# Side-chain replacements in a minibinder against a RelE/ParE family toxin

Target, a type II toxin-antitoxin system RelE/ParE family toxin: MIKVTAHAKQRFRERFRLQFNPEIFRGGNEAYMLRKLFREAKSVDFALRQCPGRYNALCVKHGRKVRISKVRNIVFVHSEVSDETVIYTVLQEGSYLADMKF

Starting minibinder, 77 residues: NLFLSESERRKRERLKEIGDAMNSIFNKMPEWEEKAARGEGEIVLRFQGEEIVLRTEKEIDAFLSELLRLSDEVNAA

A model of the two together, with the target as the first chain:
Amino acid sequence: MIKVTAHAKQRFRERFRLQFNPEIFRGGNEAYMLRKLFREAKSVDFALRQCPGRYNALCVKHGRKVRISKVRNIVFVHSEVSDETVIYTVLQEGSYLADMKF
Amino acid sequence: NLFLSESERRKRERLKEIGDAMNSIFNKMPEWEEKAARGEGEIVLRFQGEEIVLRTEKEIDAFLSELLRLSDEVNAA
């Protein structure tokens, strides 16, 4: 199961609304689109191993160990507990993560 | 500025048509998810004058991907 937080929906709208059809951002449709995009994302956790300071900051911010996965220029910050995935936020590749190589 | 060229009006119209198709899928997704557990779900919508029938998650994801591709093409034009 993939759960999308309110924070992740807010950040998707703020950071990606100009890149996608504006109708995606009506009526709470962000969650369905984010789940769809996440199913297509590939793990990029290897990049965090090369940036331990960035990893630690993300873990502190979200209160747990996090993973990252990428599709298009979207980087998902997420965790898996049991069979549940929680998407905490999305980051724009080339902005916040400019120094990370994928 | 609210003065749009004919090209810009057509672009906005195409984007709205694509977006309406996306919204039709999203609005029907909760019912589809409930029925899909029993192998019965389908989403039916009209797009560009044709009836589109989506029965599986793979078909829904593929059509959403196509709608995203079309939207990208319109924005790049």

The target site combined a stretch from Gln19 to Ile24, partly loop, with a helix bearing Tyr32, Met33, Lys36 and Arg39, and with Arg72 in another loop. Binder helix 1 initially met target Asn21, Ile24, Tyr32 and Met33, while helix 2 faced Phe20 and the basic side chains.

All structures and outcomes were computed, not measured, with each effect taken from a comparison of predicted interfaces. Each mutant was made from, and judged against, the best design so far, called the incumbent.

## Helix 2 and the surroundings of target Phe20 and Asn21

Replacing binder Leu68 with Met was predicted to improve binding. Leucine at this helix 2 position had rested against target Phe20, whereas methionine also reached Met33 and Arg72. Its longer, flexible chain probably fitted the space between them better. This mutant became the incumbent.

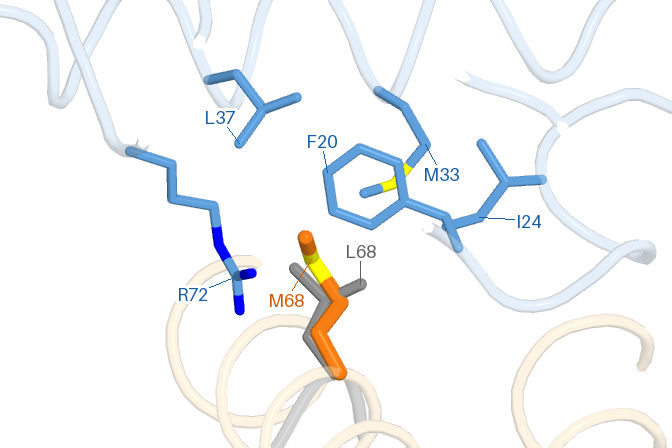
Leu68 to Met near target Phe20, Met33 and Arg72, with the old side chain gray, the new one orange and target residues blue. In every panel, a dashed line is a polar contact in that particular model; some don't hold up in repeat predictions, and the text doesn't count them.

The combination of Gly19 to Lys, Glu33 to Val and Ser65 to Asp came out far behind in the prediction. In the incumbent, binder Gly19 grazed target Asn21 and Glu23, Glu33 formed a salt bridge with target Arg35, and Ser65 hydrogen-bonded to target Lys36 and Glu40. The mutant could not be placed reliably. Crowding at position 19, loss of the salt bridge and repulsion from Glu40 were all possible causes.

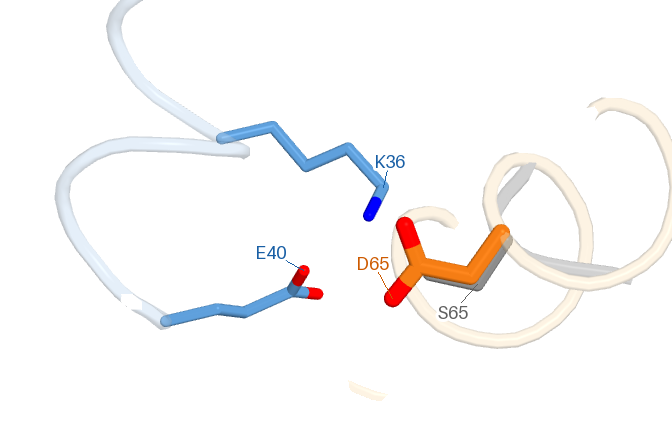
Ser65 to Asp, overlaid on the earlier pose, with target Lys36 and Glu40.

With Gly19 to Tyr alone, predicted binding was much weaker, and no dependable complex emerged. Glycine had brought helix 1 close to target Asn21 and Glu23, probably leaving too little room for an aromatic ring.

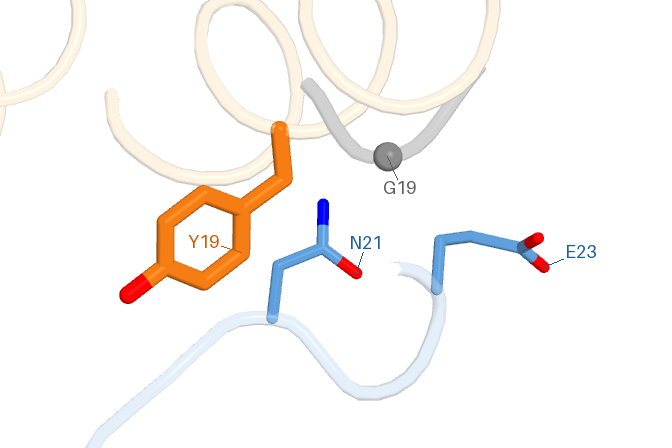
Gly19 to Tyr beside target Asn21 and Glu23.

Ser71 to Gln, on helix 2, was expected to enhance affinity greatly and was carried forward. Both residues hydrogen-bonded to target Asn21, although the longer amide may have done so with better geometry. Elsewhere, binder Lys16 gained contact with target Glu23, binder Asn23 traded packing on that residue for a hydrogen bond to its backbone, and binder Asp20 approached its like charge. Some packing on target Asn21 and Arg39 was lost. These mixed shifts did not readily explain the size of the gain.

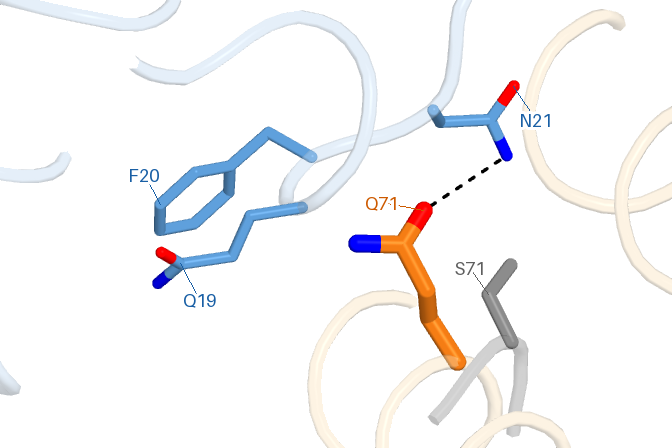
Ser71 to Gln with target Gln19, Phe20 and Asn21.

A mutant carrying Gly19 to Ser, Met68 to Leu and Asn75 to Glu was far inferior by the score and had no trustworthy binding mode. It removed the methionine, which now lay against target Met33 and Lys36, enlarged position 19 and put a charge near target Gln19. Leucine had already proved the poorer choice at 68, but the share of each replacement was unresolved.

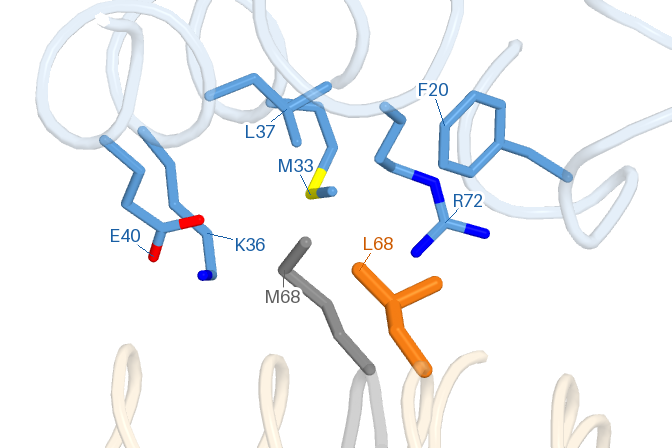
Met68 to Leu among target Phe20, Met33, Lys36 and Arg72.

## The nonpolar patch at target Tyr32 and Met33

Together, Leu15 to Phe, Pro30 to Lys and Met68 to Lys were predicted to impair binding severely, leaving the binder's placement uncertain. Binder Leu15 had made a backbone hydrogen bond to target Asn21, and Pro30 had touched target Tyr32. Lysine at 68 would bring a positive charge to a partly nonpolar site beside target Lys36, a plausible liability that was not tested alone.

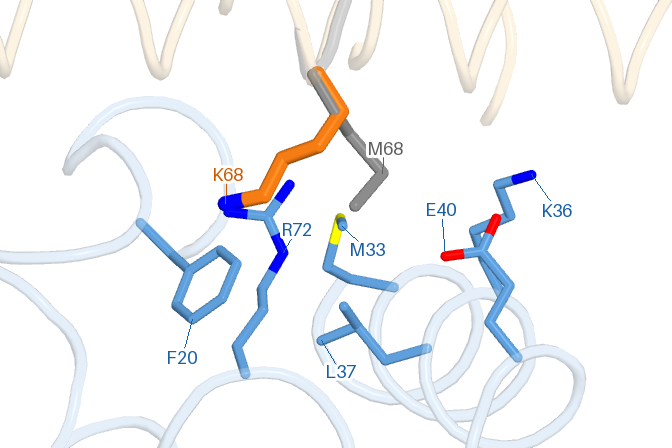
Met68 to Lys, superimposed on the earlier pose, with target Phe20, Met33, Lys36 and Arg72.

Phe26 to Asp was expected to reduce affinity sharply. The helix 1 phenyl ring had nestled against target Ile24, Asn29, Tyr32 and Met33, and without it no credible complex was found. A short carboxylate presumably could not fill this space and would be costly to bury away from water.

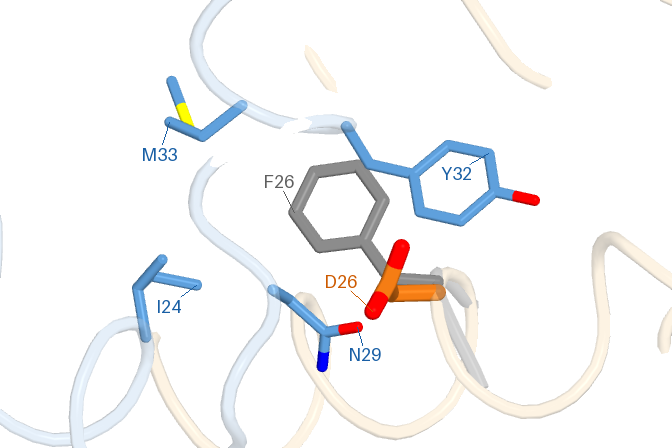
Phe26 to Asp, overlaid on the earlier pose, with target Ile24, Asn29, Tyr32 and Met33.

The mutant with Leu15 to Phe, Met68 to Tyr and Asp72 to Pro fell far behind in the prediction, with no reliable structure for the complex. Proline removed the carboxylate that had paired with target Arg72 and may have distorted helix 2. A rigid tyrosine may also have fitted poorly against target Met33 and Lys36, but the effects could not be separated.

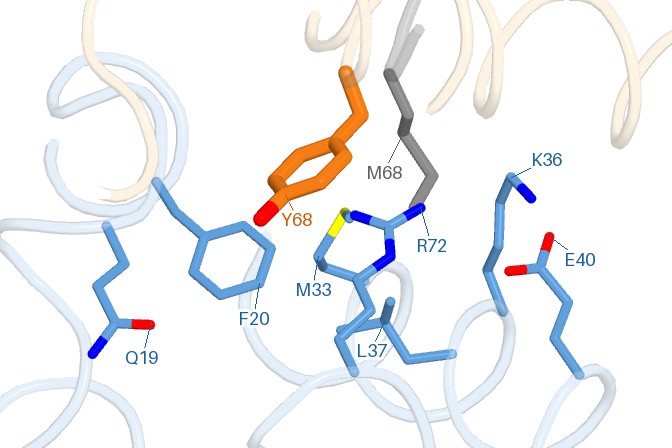
Met68 to Tyr with target Phe20, Met33, Lys36 and Arg72.

## The amino terminus and the polar margins

Asn1 to Ser left predicted binding essentially unchanged, and the incumbent was kept. Neither residue, in the binder's terminal loop, made lasting contact with the target.

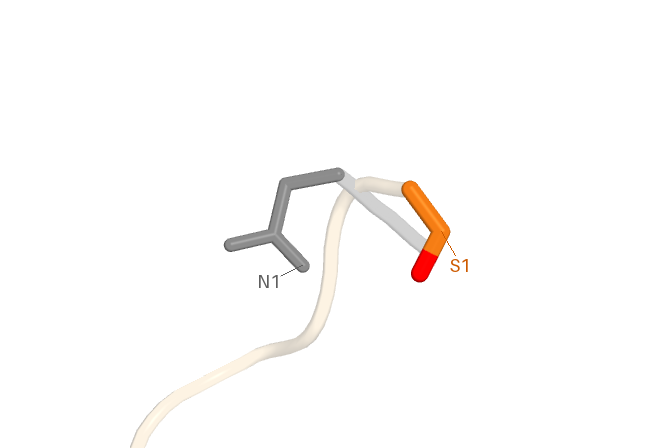
Asn1 to Ser, with no target residue near enough to be drawn.

Asp61 to Tyr came out level in the prediction and was not adopted. The helix 2 aspartate had formed salt bridges with target Lys36 and Arg39, whereas tyrosine lay against both side chains. This packing, with new contacts from binder Met22 and Glu33, may have offset the lost charge pairing.

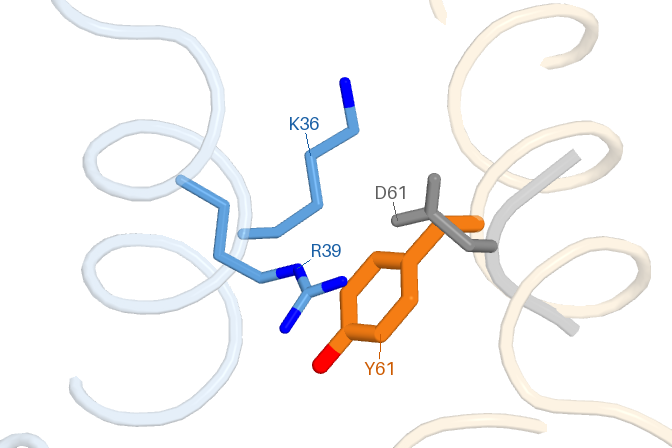
Asp61 to Tyr beside target Lys36 and Arg39.

Predicted binding was far weaker after Gly19 to Asp, Asp20 to Leu and Asp72 to Tyr, and the binder had no well-defined position. Although one acid near target Glu23 was removed, another was introduced at the close-lying position 19. The carboxylate facing target Arg72 was also lost, and either change could have contributed.

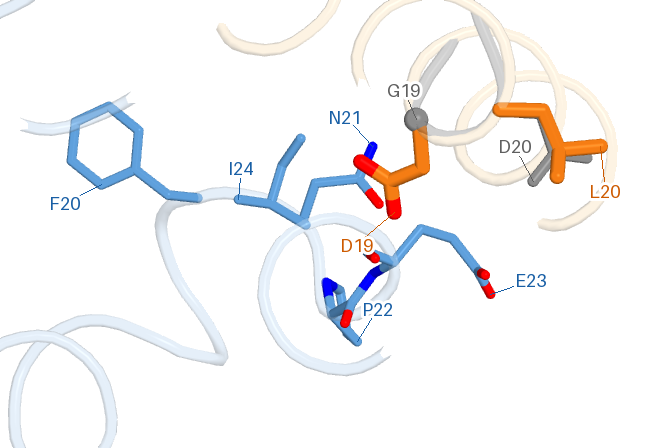
Gly19 to Asp and Asp20 to Leu, placed on the earlier pose, with target Phe20 through Ile24.

Leu15 to Gln was about equal by the score, so leucine stayed. The hydrogen bond to target Asn21 persisted, as suited an interaction made through the binder's backbone. Binder Asp61 lost its packing on target Lys36 at no evident cost.

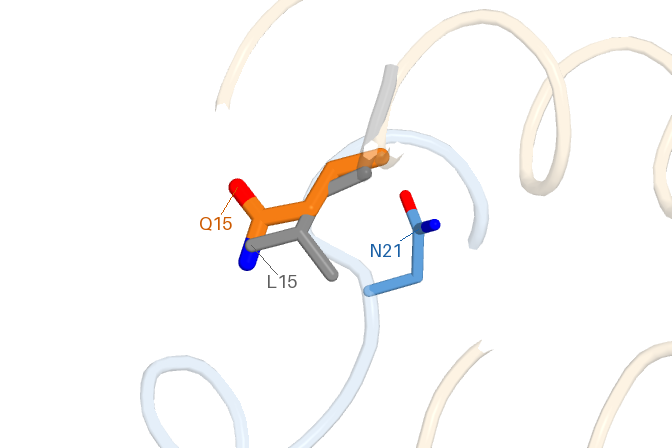
Leu15 to Gln next to target Asn21.

## The surface from target Ile24 to Lys36

Combining Asp20 to Ser, Met22 to Ala and Met29 to Trp on helix 1 was expected to reduce affinity greatly. Serine removed a like charge near target Glu23, while Ala22 still touched target Ile24 and Trp29 still touched Tyr32. However, binder Lys16 and Asn23 lost contacts along target Glu23 and Ile24, as helix 2 gained others at Phe20 and Asn21. Shrinking position 22 while enlarging 29 may have shifted the binder unfavorably, though no single cause was isolated.

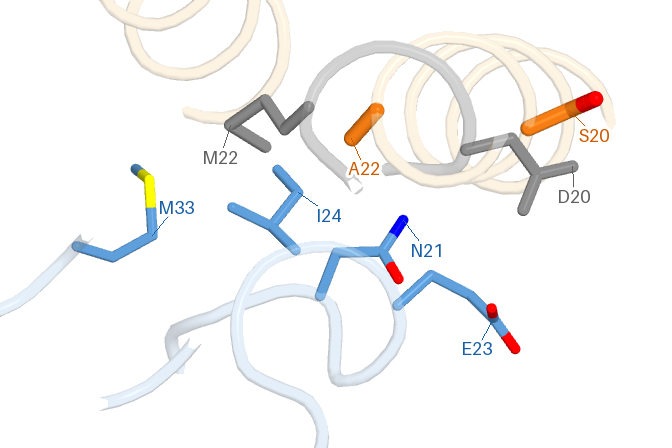
Met22 to Ala and Asp20 to Ser with target Asn21, Glu23, Ile24 and Met33.

A mutant with Gly19 to Ala, Met22 to Tyr and Leu64 to Ile came out ahead in the prediction and became the incumbent. Binder Met22 had contacted only target Ile24, but tyrosine also covered Asn21 and Glu23. On helix 2, isoleucine added target Tyr32 and Met33 to leucine's contact with Lys36. Alanine merely brushed the target, and binder Asp20 no longer sat near Glu23, although binder Lys16 and Asn23 each lost an interaction there. Broader packing at 22 and 64 was a likely explanation, but the gain belonged to the set.

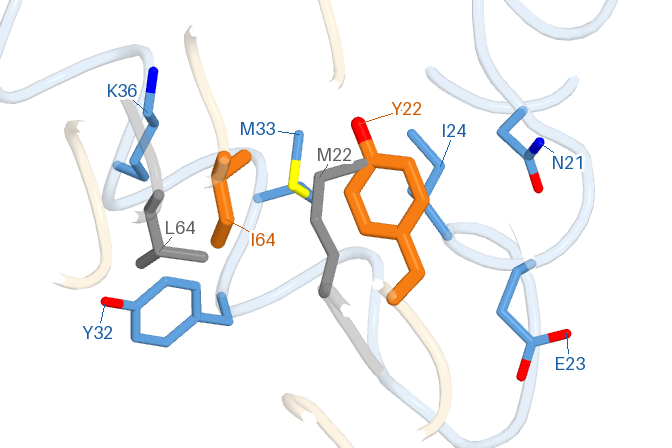
Met22 to Tyr and Leu64 to Ile with target Asn21, Glu23, Ile24, Tyr32, Met33 and Lys36.

Phe26 to Tyr was predicted to impair binding. The ring kept its contacts with target Ile24, Asn29 and Tyr32 but lost Met33, suggesting that the added hydroxyl displaced it from this nonpolar neighbor. As with aspartate, a more polar residue was disfavored here.

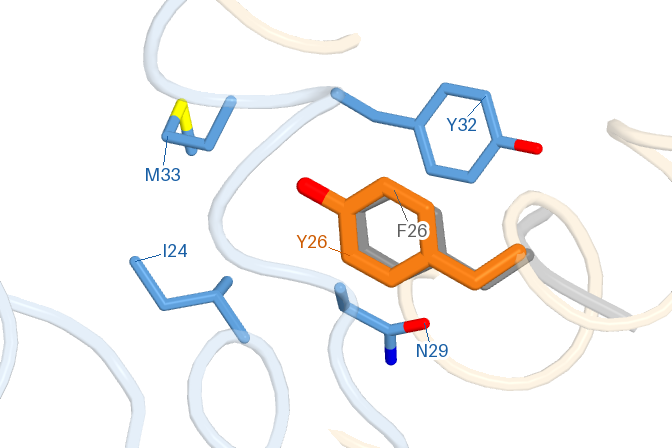
Phe26 to Tyr against target Ile24, Asn29, Tyr32 and Met33.

Ile64 to Phe made predicted binding much weaker and yielded no convincing complex. The space bounded by target Tyr32, Met33 and Lys36 had accepted leucine and isoleucine but was probably too tight for a phenyl ring.

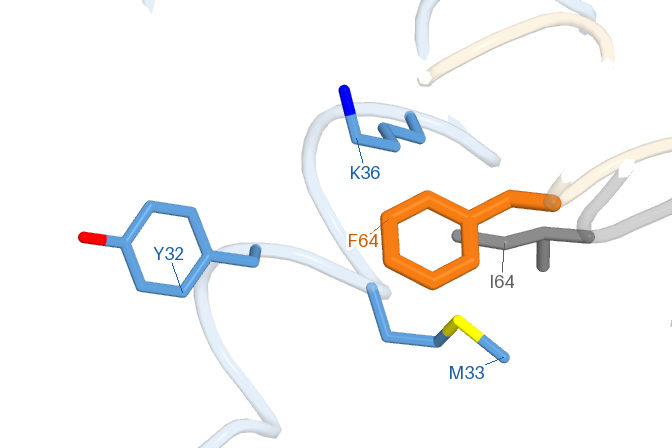
Ile64 to Phe with target Tyr32, Met33 and Lys36.

## The interface as a whole

The best design carried Gly19 to Ala, Met22 to Tyr, Leu64 to Ile, Leu68 to Met and Ser71 to Gln. Its interface was modelled with confidence, and its predicted binding was far stronger than that of the starting design.

Final sequence: NLFLSESERRKRERLKEIADAYNSIFNKMPEWEEKAARGEGEIVLRFQGEEIVLRTEKEIDAFISELMRLQDEVNAA

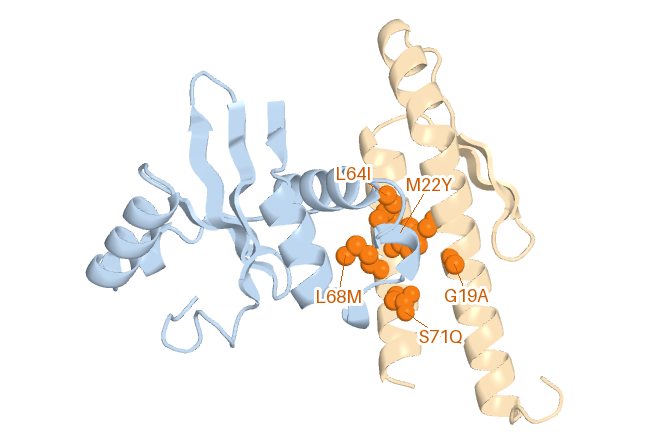
The final complex, with the target pale blue, the binder pale orange and side chains that differ from the start as orange spheres.

The predictions favored a closely fitted nonpolar center: binder Phe26 against target Ile24, Tyr32 and Met33, a branched aliphatic residue at 64, and flexible Met68 beside target Phe20. Around target Asn21 they favored the long amide of Gln71, Gly or Ala at 19, and a large residue at 22, although Tyr22 was tested only in combination. Binder acids at 57, 61 and 72 complemented target Arg39 and Arg72, with tyrosine tolerated at 61. Positions 1 and 15 were indifferent to the single replacements tried.

The predictions argued against aromatic bulk at 19 or 64 and added polarity at 26. Less certainly, because they appeared only in combined mutants, larger polar residues at 19, Lys or Tyr at 68 and loss of Asp72 were also disfavored.